Tuning a minibinder against a DUF2007 protein

The target is a DUF2007 domain-containing protein from Streptomycetaceae.

Target sequence: MDVLAIMEALAEQGITVLLKADAERMAEQRKPWTFVASGAPLRDDILVRTDAASVEQCLEACLPRLRELGISLPG

Starting minibinder: NHHAVFMIAIGLFKRIREIMERLRRYASEWERMPTQRVKNFLPHAEFLIEVLEDFRFFGIEVEGVSIDEALRELRRYRRQLRRILRRRA

All structures and outcomes here are computed predictions, not laboratory measurements.

Q: In round 1, is H2Y+L12Q predicted to raise, lower or preserve the starting minibinder's binding to the target?

A: Lower it, sharply. Beforehand, the binder's loop residue His2 hydrogen bonds to target Glu24, while Leu12, in its first helix, only grazes target Thr16 and Leu18. The variant cannot be placed reliably on the target, so contacts cannot say which substitution matters. The starting design remains the template, meaning the best design so far, from which each round is made and against which it is judged.

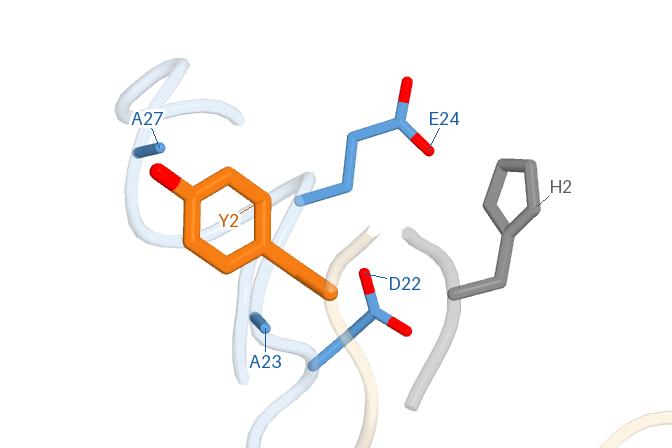
H2Y overlaid on the earlier pose near target Asp22, Ala23, Glu24 and Ala27, with the old side chain gray, the new one orange and target residues blue. Dashes in these pictures mark polar contacts in a single prediction; the text counts only contacts that most of the models share.

Q: Round 2, true or false: relative to the template, V5L+A27S would favor predicted binding.

A: True. In the binder's first strand, Val5 makes a backbone hydrogen bond with target Ala21 and rests against Ala21, Ala23 and Met26. The longer Leu5 lies against target Asp22 instead. Binder position 27, in the first helix, has no consistent target contact as alanine or serine. These contacts do not readily explain the gain. Both substitutions enter the template.

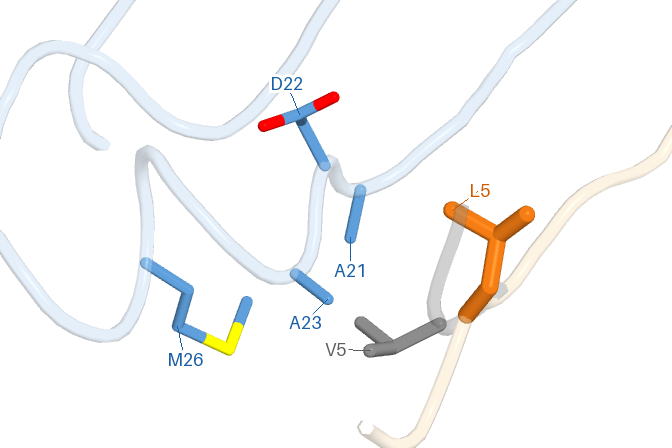
V5L beside target Ala21, Asp22, Ala23 and Met26.

Q: In round 3, is the target expected to be bound less tightly after H2N?

A: No, more tightly. In this template, binder His2 no longer has a lasting hold on the target. Asn2 hydrogen bonds to target Asp22 and the backbone of Glu24, and also nestles against Glu24. Its compact amide can both donate and accept hydrogen bonds, which probably suits this polar spot. H2N is carried forward.

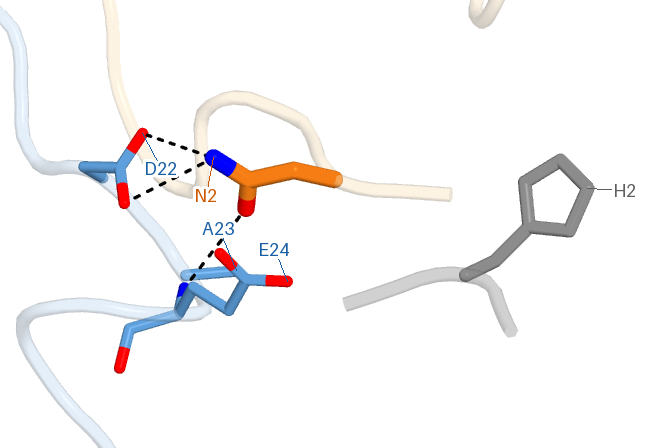
H2N near target Asp22, Ala23 and Glu24, with the old binder overlaid on the new pose.

Q: Does the round 4 variant, N2H+L5I, lose predicted affinity?

A: Yes, affinity is lost in the model. Binder His2 keeps a hydrogen bond to target Glu24 but lacks asparagine's bond to Asp22. By now, binder Leu5 pairs with the backbone of target Ala21 and touches Ala23 and Met26; Ile5 does the same and adds packing against Ala21. Undoing round 3 is the likelier cause, though isoleucine is not tested alone. The template stands.

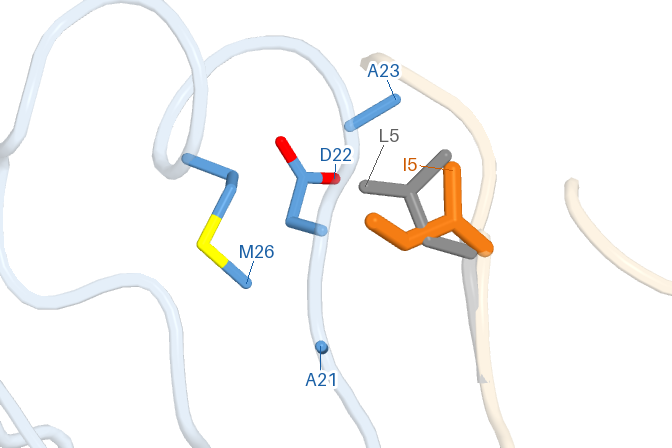
L5I beside target Ala21, Asp22, Ala23 and Met26.

Q: In round 5, does A4I+H44V raise, lower or preserve modelled binding?

A: It lowers it greatly. The binder's loop residue Ala4 just brushes target Lys20 and Ala21, while His44, in the binder's second helix, lies against target Asp45, Ile46 and Leu47. No dependable bound arrangement emerges for the variant. Isoleucine may crowd the loop, and valine is a poor helix former, but the effects cannot be separated. Neither is kept.

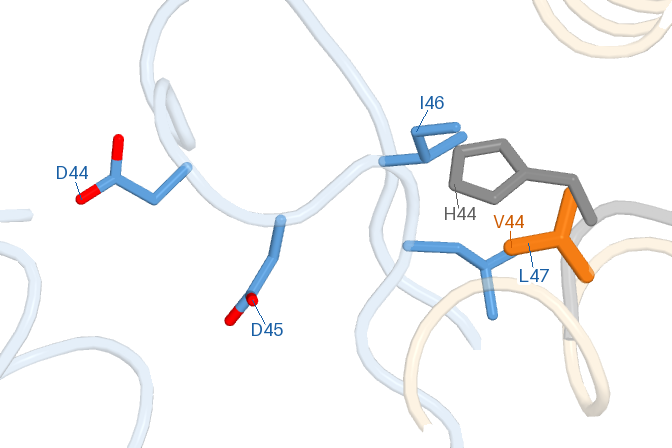
H44V beside target Asp44, Asp45, Ile46 and Leu47.

Q: Round 6, true or false: A9D+F47R would favor predicted binding.

A: False; it is predicted to disfavor binding strongly. Ala9 in the binder's strand touches target Leu18, and Phe47 in its second helix covers target Leu18, Val36 and Leu47. The variant has no trustworthy placement, plausibly because burying charges against this greasy patch is costly. The template is unchanged.

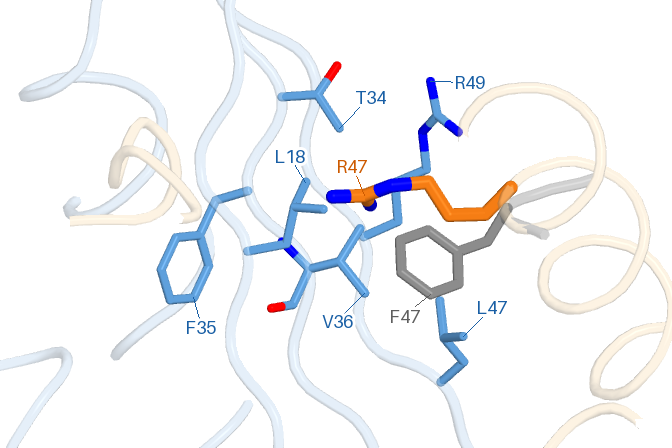
F47R overlaid on the earlier pose near target Leu18, Thr34, Phe35, Val36, Leu47 and Arg49.

Q: In round 7, will the modelled target be bound less tightly after A4L?

A: Yes, far less tightly. Binder Leu4 presses on target Lys20, which alanine only skims, and Leu5 gains contact with target Ala21. However, binder Asn2 loses its packing on target Glu24 and its bond to that residue's backbone, and His3 stops packing against target Ala23. The extra bulk seems to dislodge the binder's N-terminal loop, so Ala4 stays.

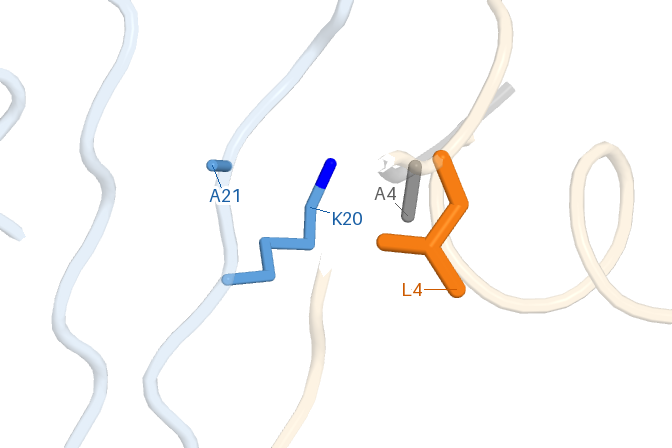
A4L beside target Lys20 and Ala21.

Q: Does the round 8 variant, H44L, lose computed affinity?

A: No, computed affinity is about the same. Binder Leu44 keeps histidine's contacts with target Asp45 and Leu47 but drops Ile46. Binder Arg15 trades hydrogen bonds with target Gly14 and Thr16 for one with Ser38, and binder Arg22 loses its bond to the backbone of target Asp44. The histidine ring appears dispensable, but without a gain the template keeps it.

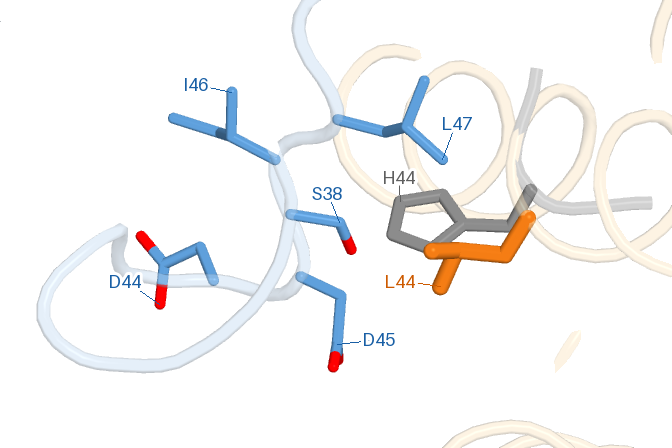
H44L beside target Ser38, Asp44, Asp45, Ile46 and Leu47.

Q: In round 9, does G11S+D54L raise, lower or preserve predicted binding?

A: It lowers it substantially. In a binder loop, Ser11 retains glycine's backbone hydrogen bond to target Thr16 and adds packing there. In the second helix, Leu54 still touches target Lys20 but cannot form Asp54's salt bridge. Some contacts appear elsewhere, yet binder Asn2 lets go of target Asp22 and Glu24. The lost charge pair is a plausible cause, though replacing the flexible glycine could also matter. Both substitutions are dropped.

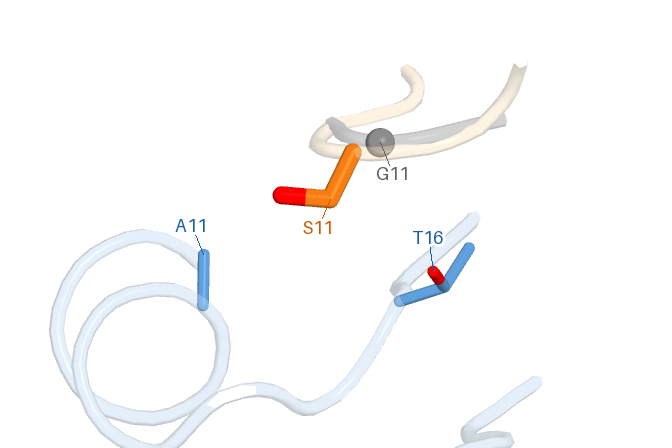
G11S beside target Ala11 and Thr16.

Q: Round 10, true or false: F6M+F47E would favor modelled binding.

A: False; modelled binding is much weaker. In the template's strand, Phe6 pairs with the backbone of target Ala21 and leans on Leu19 and Trp33, while binder Phe47 covers the patch around target Leu18. With both rings gone, no convincing complex forms. Glutamate probably suits that nonpolar patch poorly, though F6M may share the blame. Both phenylalanines stay.

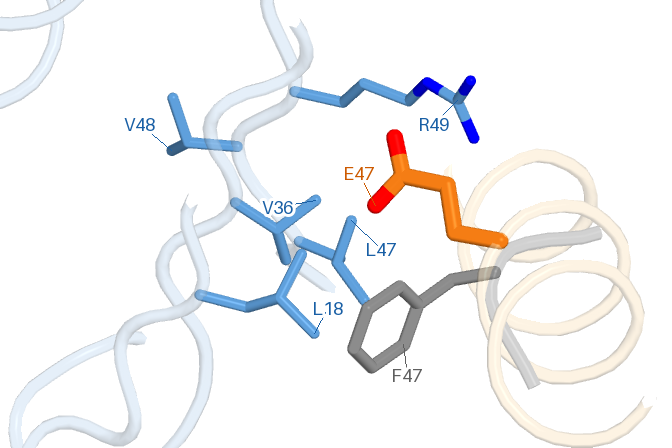
F47E overlaid on the earlier pose near target Leu18, Val36, Leu47, Val48 and Arg49.

Q: In round 11, is the target predicted to be bound less tightly after A4M+R37K?

A: Yes, less tightly. Binder Met4, like alanine, hardly reaches the target. Arg37, in the binder's second helix, forms salt bridges with target Asp44 and Asp45, whereas Lys37 makes no stable contact despite having the same charge. Binder Asn2 also loses target Asp22 and Glu24, echoing the disturbance seen with A4L. Either substitution could be responsible, and neither is kept.

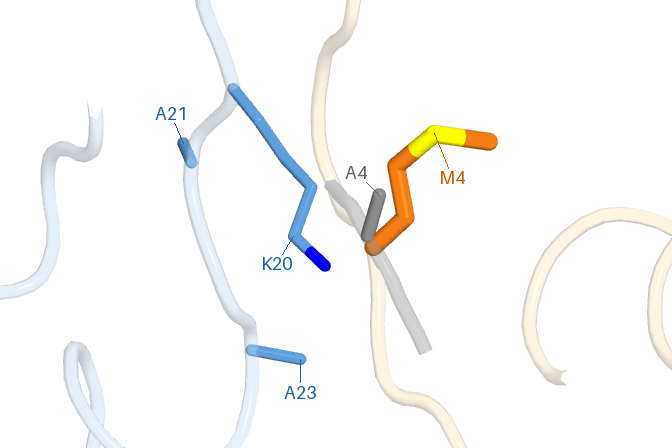
A4M beside target Lys20, Ala21 and Ala23.

Q: Does the round 12 variant, M7W, lose predicted affinity?

A: Yes, predicted affinity falls. The binder's strand residue Met7 lies across target Leu18 and Lys20, but Trp7 touches only Lys20. A flexible methionine can probably settle against the leucine where a large, rigid ring cannot. The template keeps methionine.

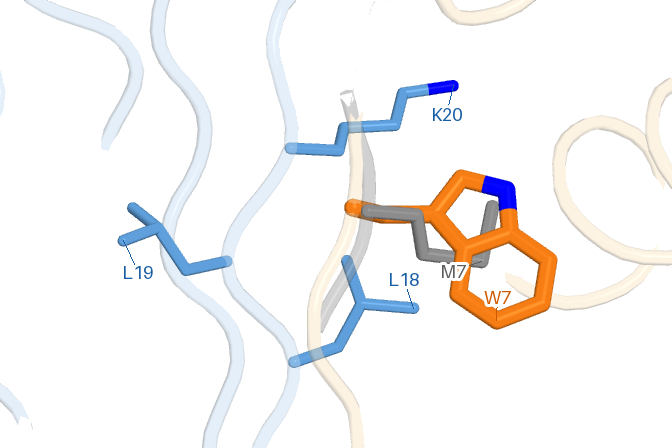
M7W beside target Leu18, Leu19 and Lys20.

Q: In round 13, does G11T+L12R raise, lower or preserve computed binding?

A: It lowers it by a wide margin. In the template, Gly11 hydrogen bonds through its backbone to target Thr16, and Leu12 now sits against target Leu18. The variant's position on the target is too uncertain to read. Threonine may strain the loop, or arginine may bring charge to a nonpolar surface. The template stands.

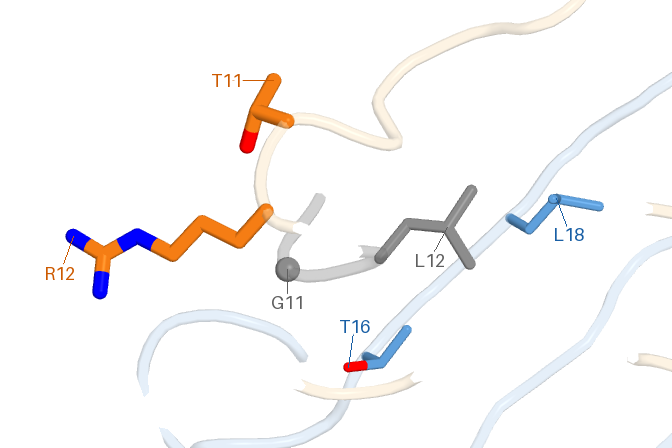
G11T+L12R overlaid on the earlier pose near target Thr16 and Leu18.

Q: Round 14, true or false: I8N+L12M would favor predicted binding.

A: False; predicted binding suffers badly. Binder Ile8 pairs with the backbone of target Leu19 and touches the target's Met7, while binder Leu12 meets target Leu18. The variant yields no reliable complex. Polar asparagine in a hydrophobic strand position looks the harsher change, but L12M is not cleared. Neither is carried forward.

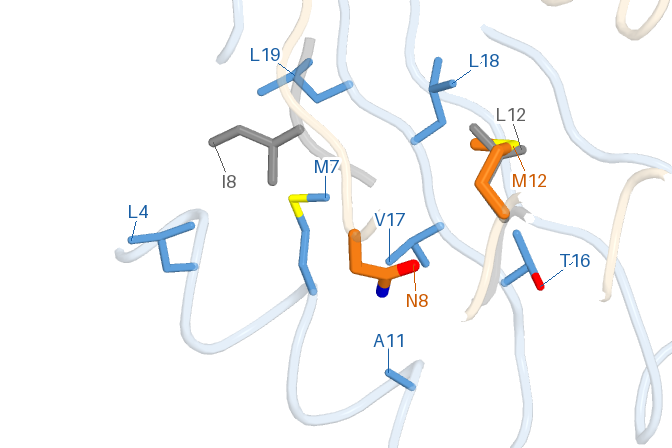
I8N+L12M overlaid on the earlier pose near target Leu4, Met7, Ala11, Thr16, Val17, Leu18 and Leu19.

Q: In round 15, is the target expected to be bound less tightly after H44N+Q80R?

A: No, more tightly. Where binder His44 only rests against the target's loop, Asn44 hydrogen bonds to the backbone of target Asp45 and still touches Leu47. Binder Arg22 exchanges its bond to the backbone of target Asp44 for a salt bridge with Asp45, and Arg15 shifts to target Ser38 as it does with H44L. Binder position 80, in the third helix, has no regular target contact before or after. The new polar links to Asp45 are the likelier source of the gain, but Q80R may contribute. Both join the template.

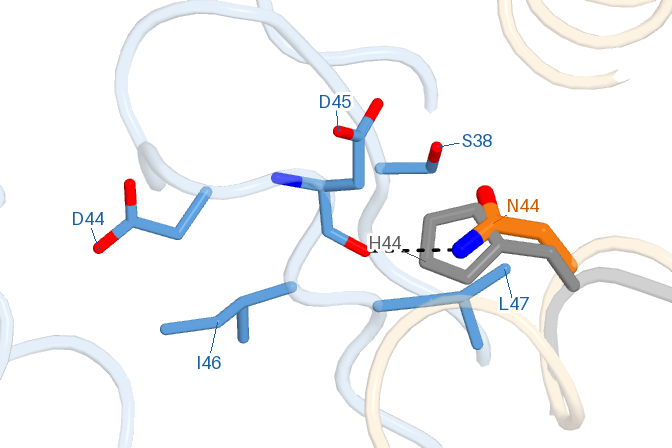
H44N beside target Ser38, Asp44, Asp45, Ile46 and Leu47.

Q: Does the round 16 variant, I8L, lose modelled affinity?

A: No, modelled affinity is roughly preserved. Binder Leu8 keeps both the backbone pairing with target Leu19 and the contact with target Met7, while nearby packing shows both gains and losses. Either hydrophobic isomer seems to serve, and Ile8 stays.

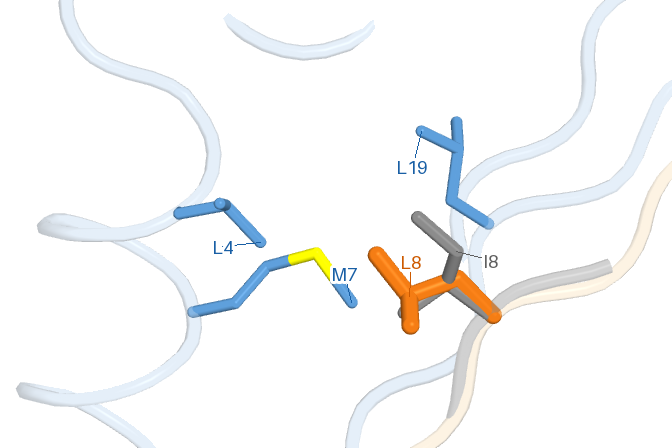
I8L beside target Leu4, Met7 and Leu19.

Q: In round 17, does A9V+F41W raise, lower or preserve predicted binding?

A: It lowers it steeply. Binder Val9 touches target Leu18 as alanine does, and Trp41, in the second helix, adds target Asp44 to phenylalanine's contact with Asp45. However, binder Leu12 leaves target Leu18, Arg22 moves its packing from target Asp45 to Asp44, and Arg15 returns to its earlier partners. The larger side chains may displace their neighbors, though neither is tested alone. Both are dropped.

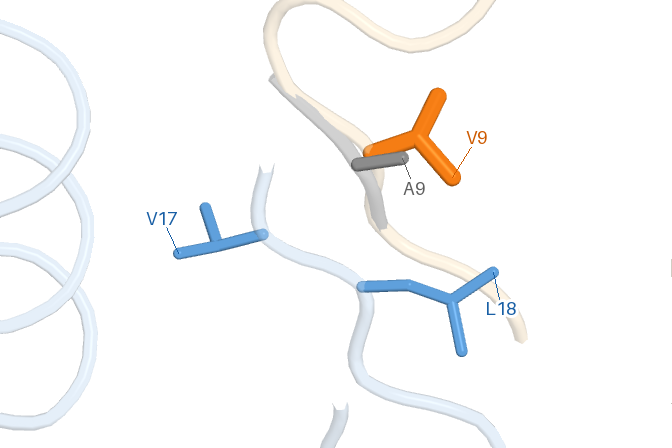
A9V beside target Val17 and Leu18.

The best design overall comes from round 15. It carries H2N+V5L+A27S+H44N+Q80R, has a confidently modelled interface, and is predicted to bind far better than the starting minibinder.

Final sequence: NNHALFMIAIGLFKRIREIMERLRRYSSEWERMPTQRVKNFLPNAEFLIEVLEDFRFFGIEVEGVSIDEALRELRRYRRRLRRILRRRA

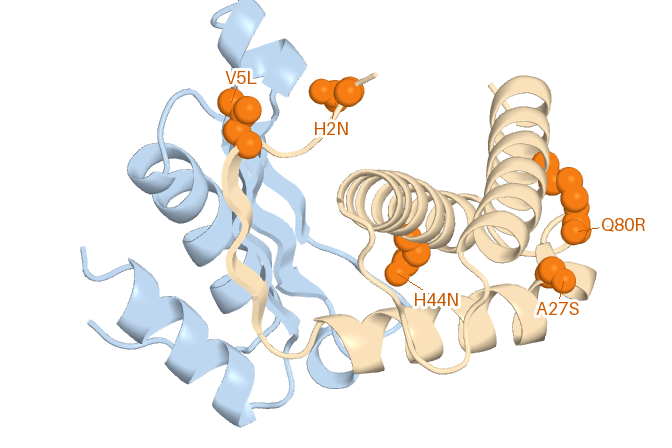
The whole final complex, with the target pale blue, the binder pale orange and side chains that differ from the start as orange spheres.

Against this target, the predictions favor a binder strand that pairs with the backbone of target Val17, Leu19 and Ala21 and carries hydrophobic side chains: Leu5, Phe6, Met7, isoleucine or leucine at position 8, Ala9 and Ile10. Binder Phe47 covers target Leu18, Val36 and Leu47, with Leu12 helping at Leu18. Ahead of the strand, they favor asparagine at binder position 2, bonding to target Asp22 and Glu24, and a small residue at position 4.

Around this core, the favored design matches charges. Binder Glu50 and Asp54 pair with target Lys20, and Glu50 also with Arg49. Binder Arg22 and Arg37 engage the target's acidic Asp44 and Asp45 loop, whose backbone offers binder Asn44 a hydrogen bond.

The clearest things to avoid in the binder are leucine at position 4 and tryptophan at 7, each unfavorable alone. With less certainty, since these changes come in pairs, the predictions also disfavor polar or charged residues at 8, 9, 12 and 47, added bulk at 9 and 41, and replacing Gly11, Arg37 or Asp54.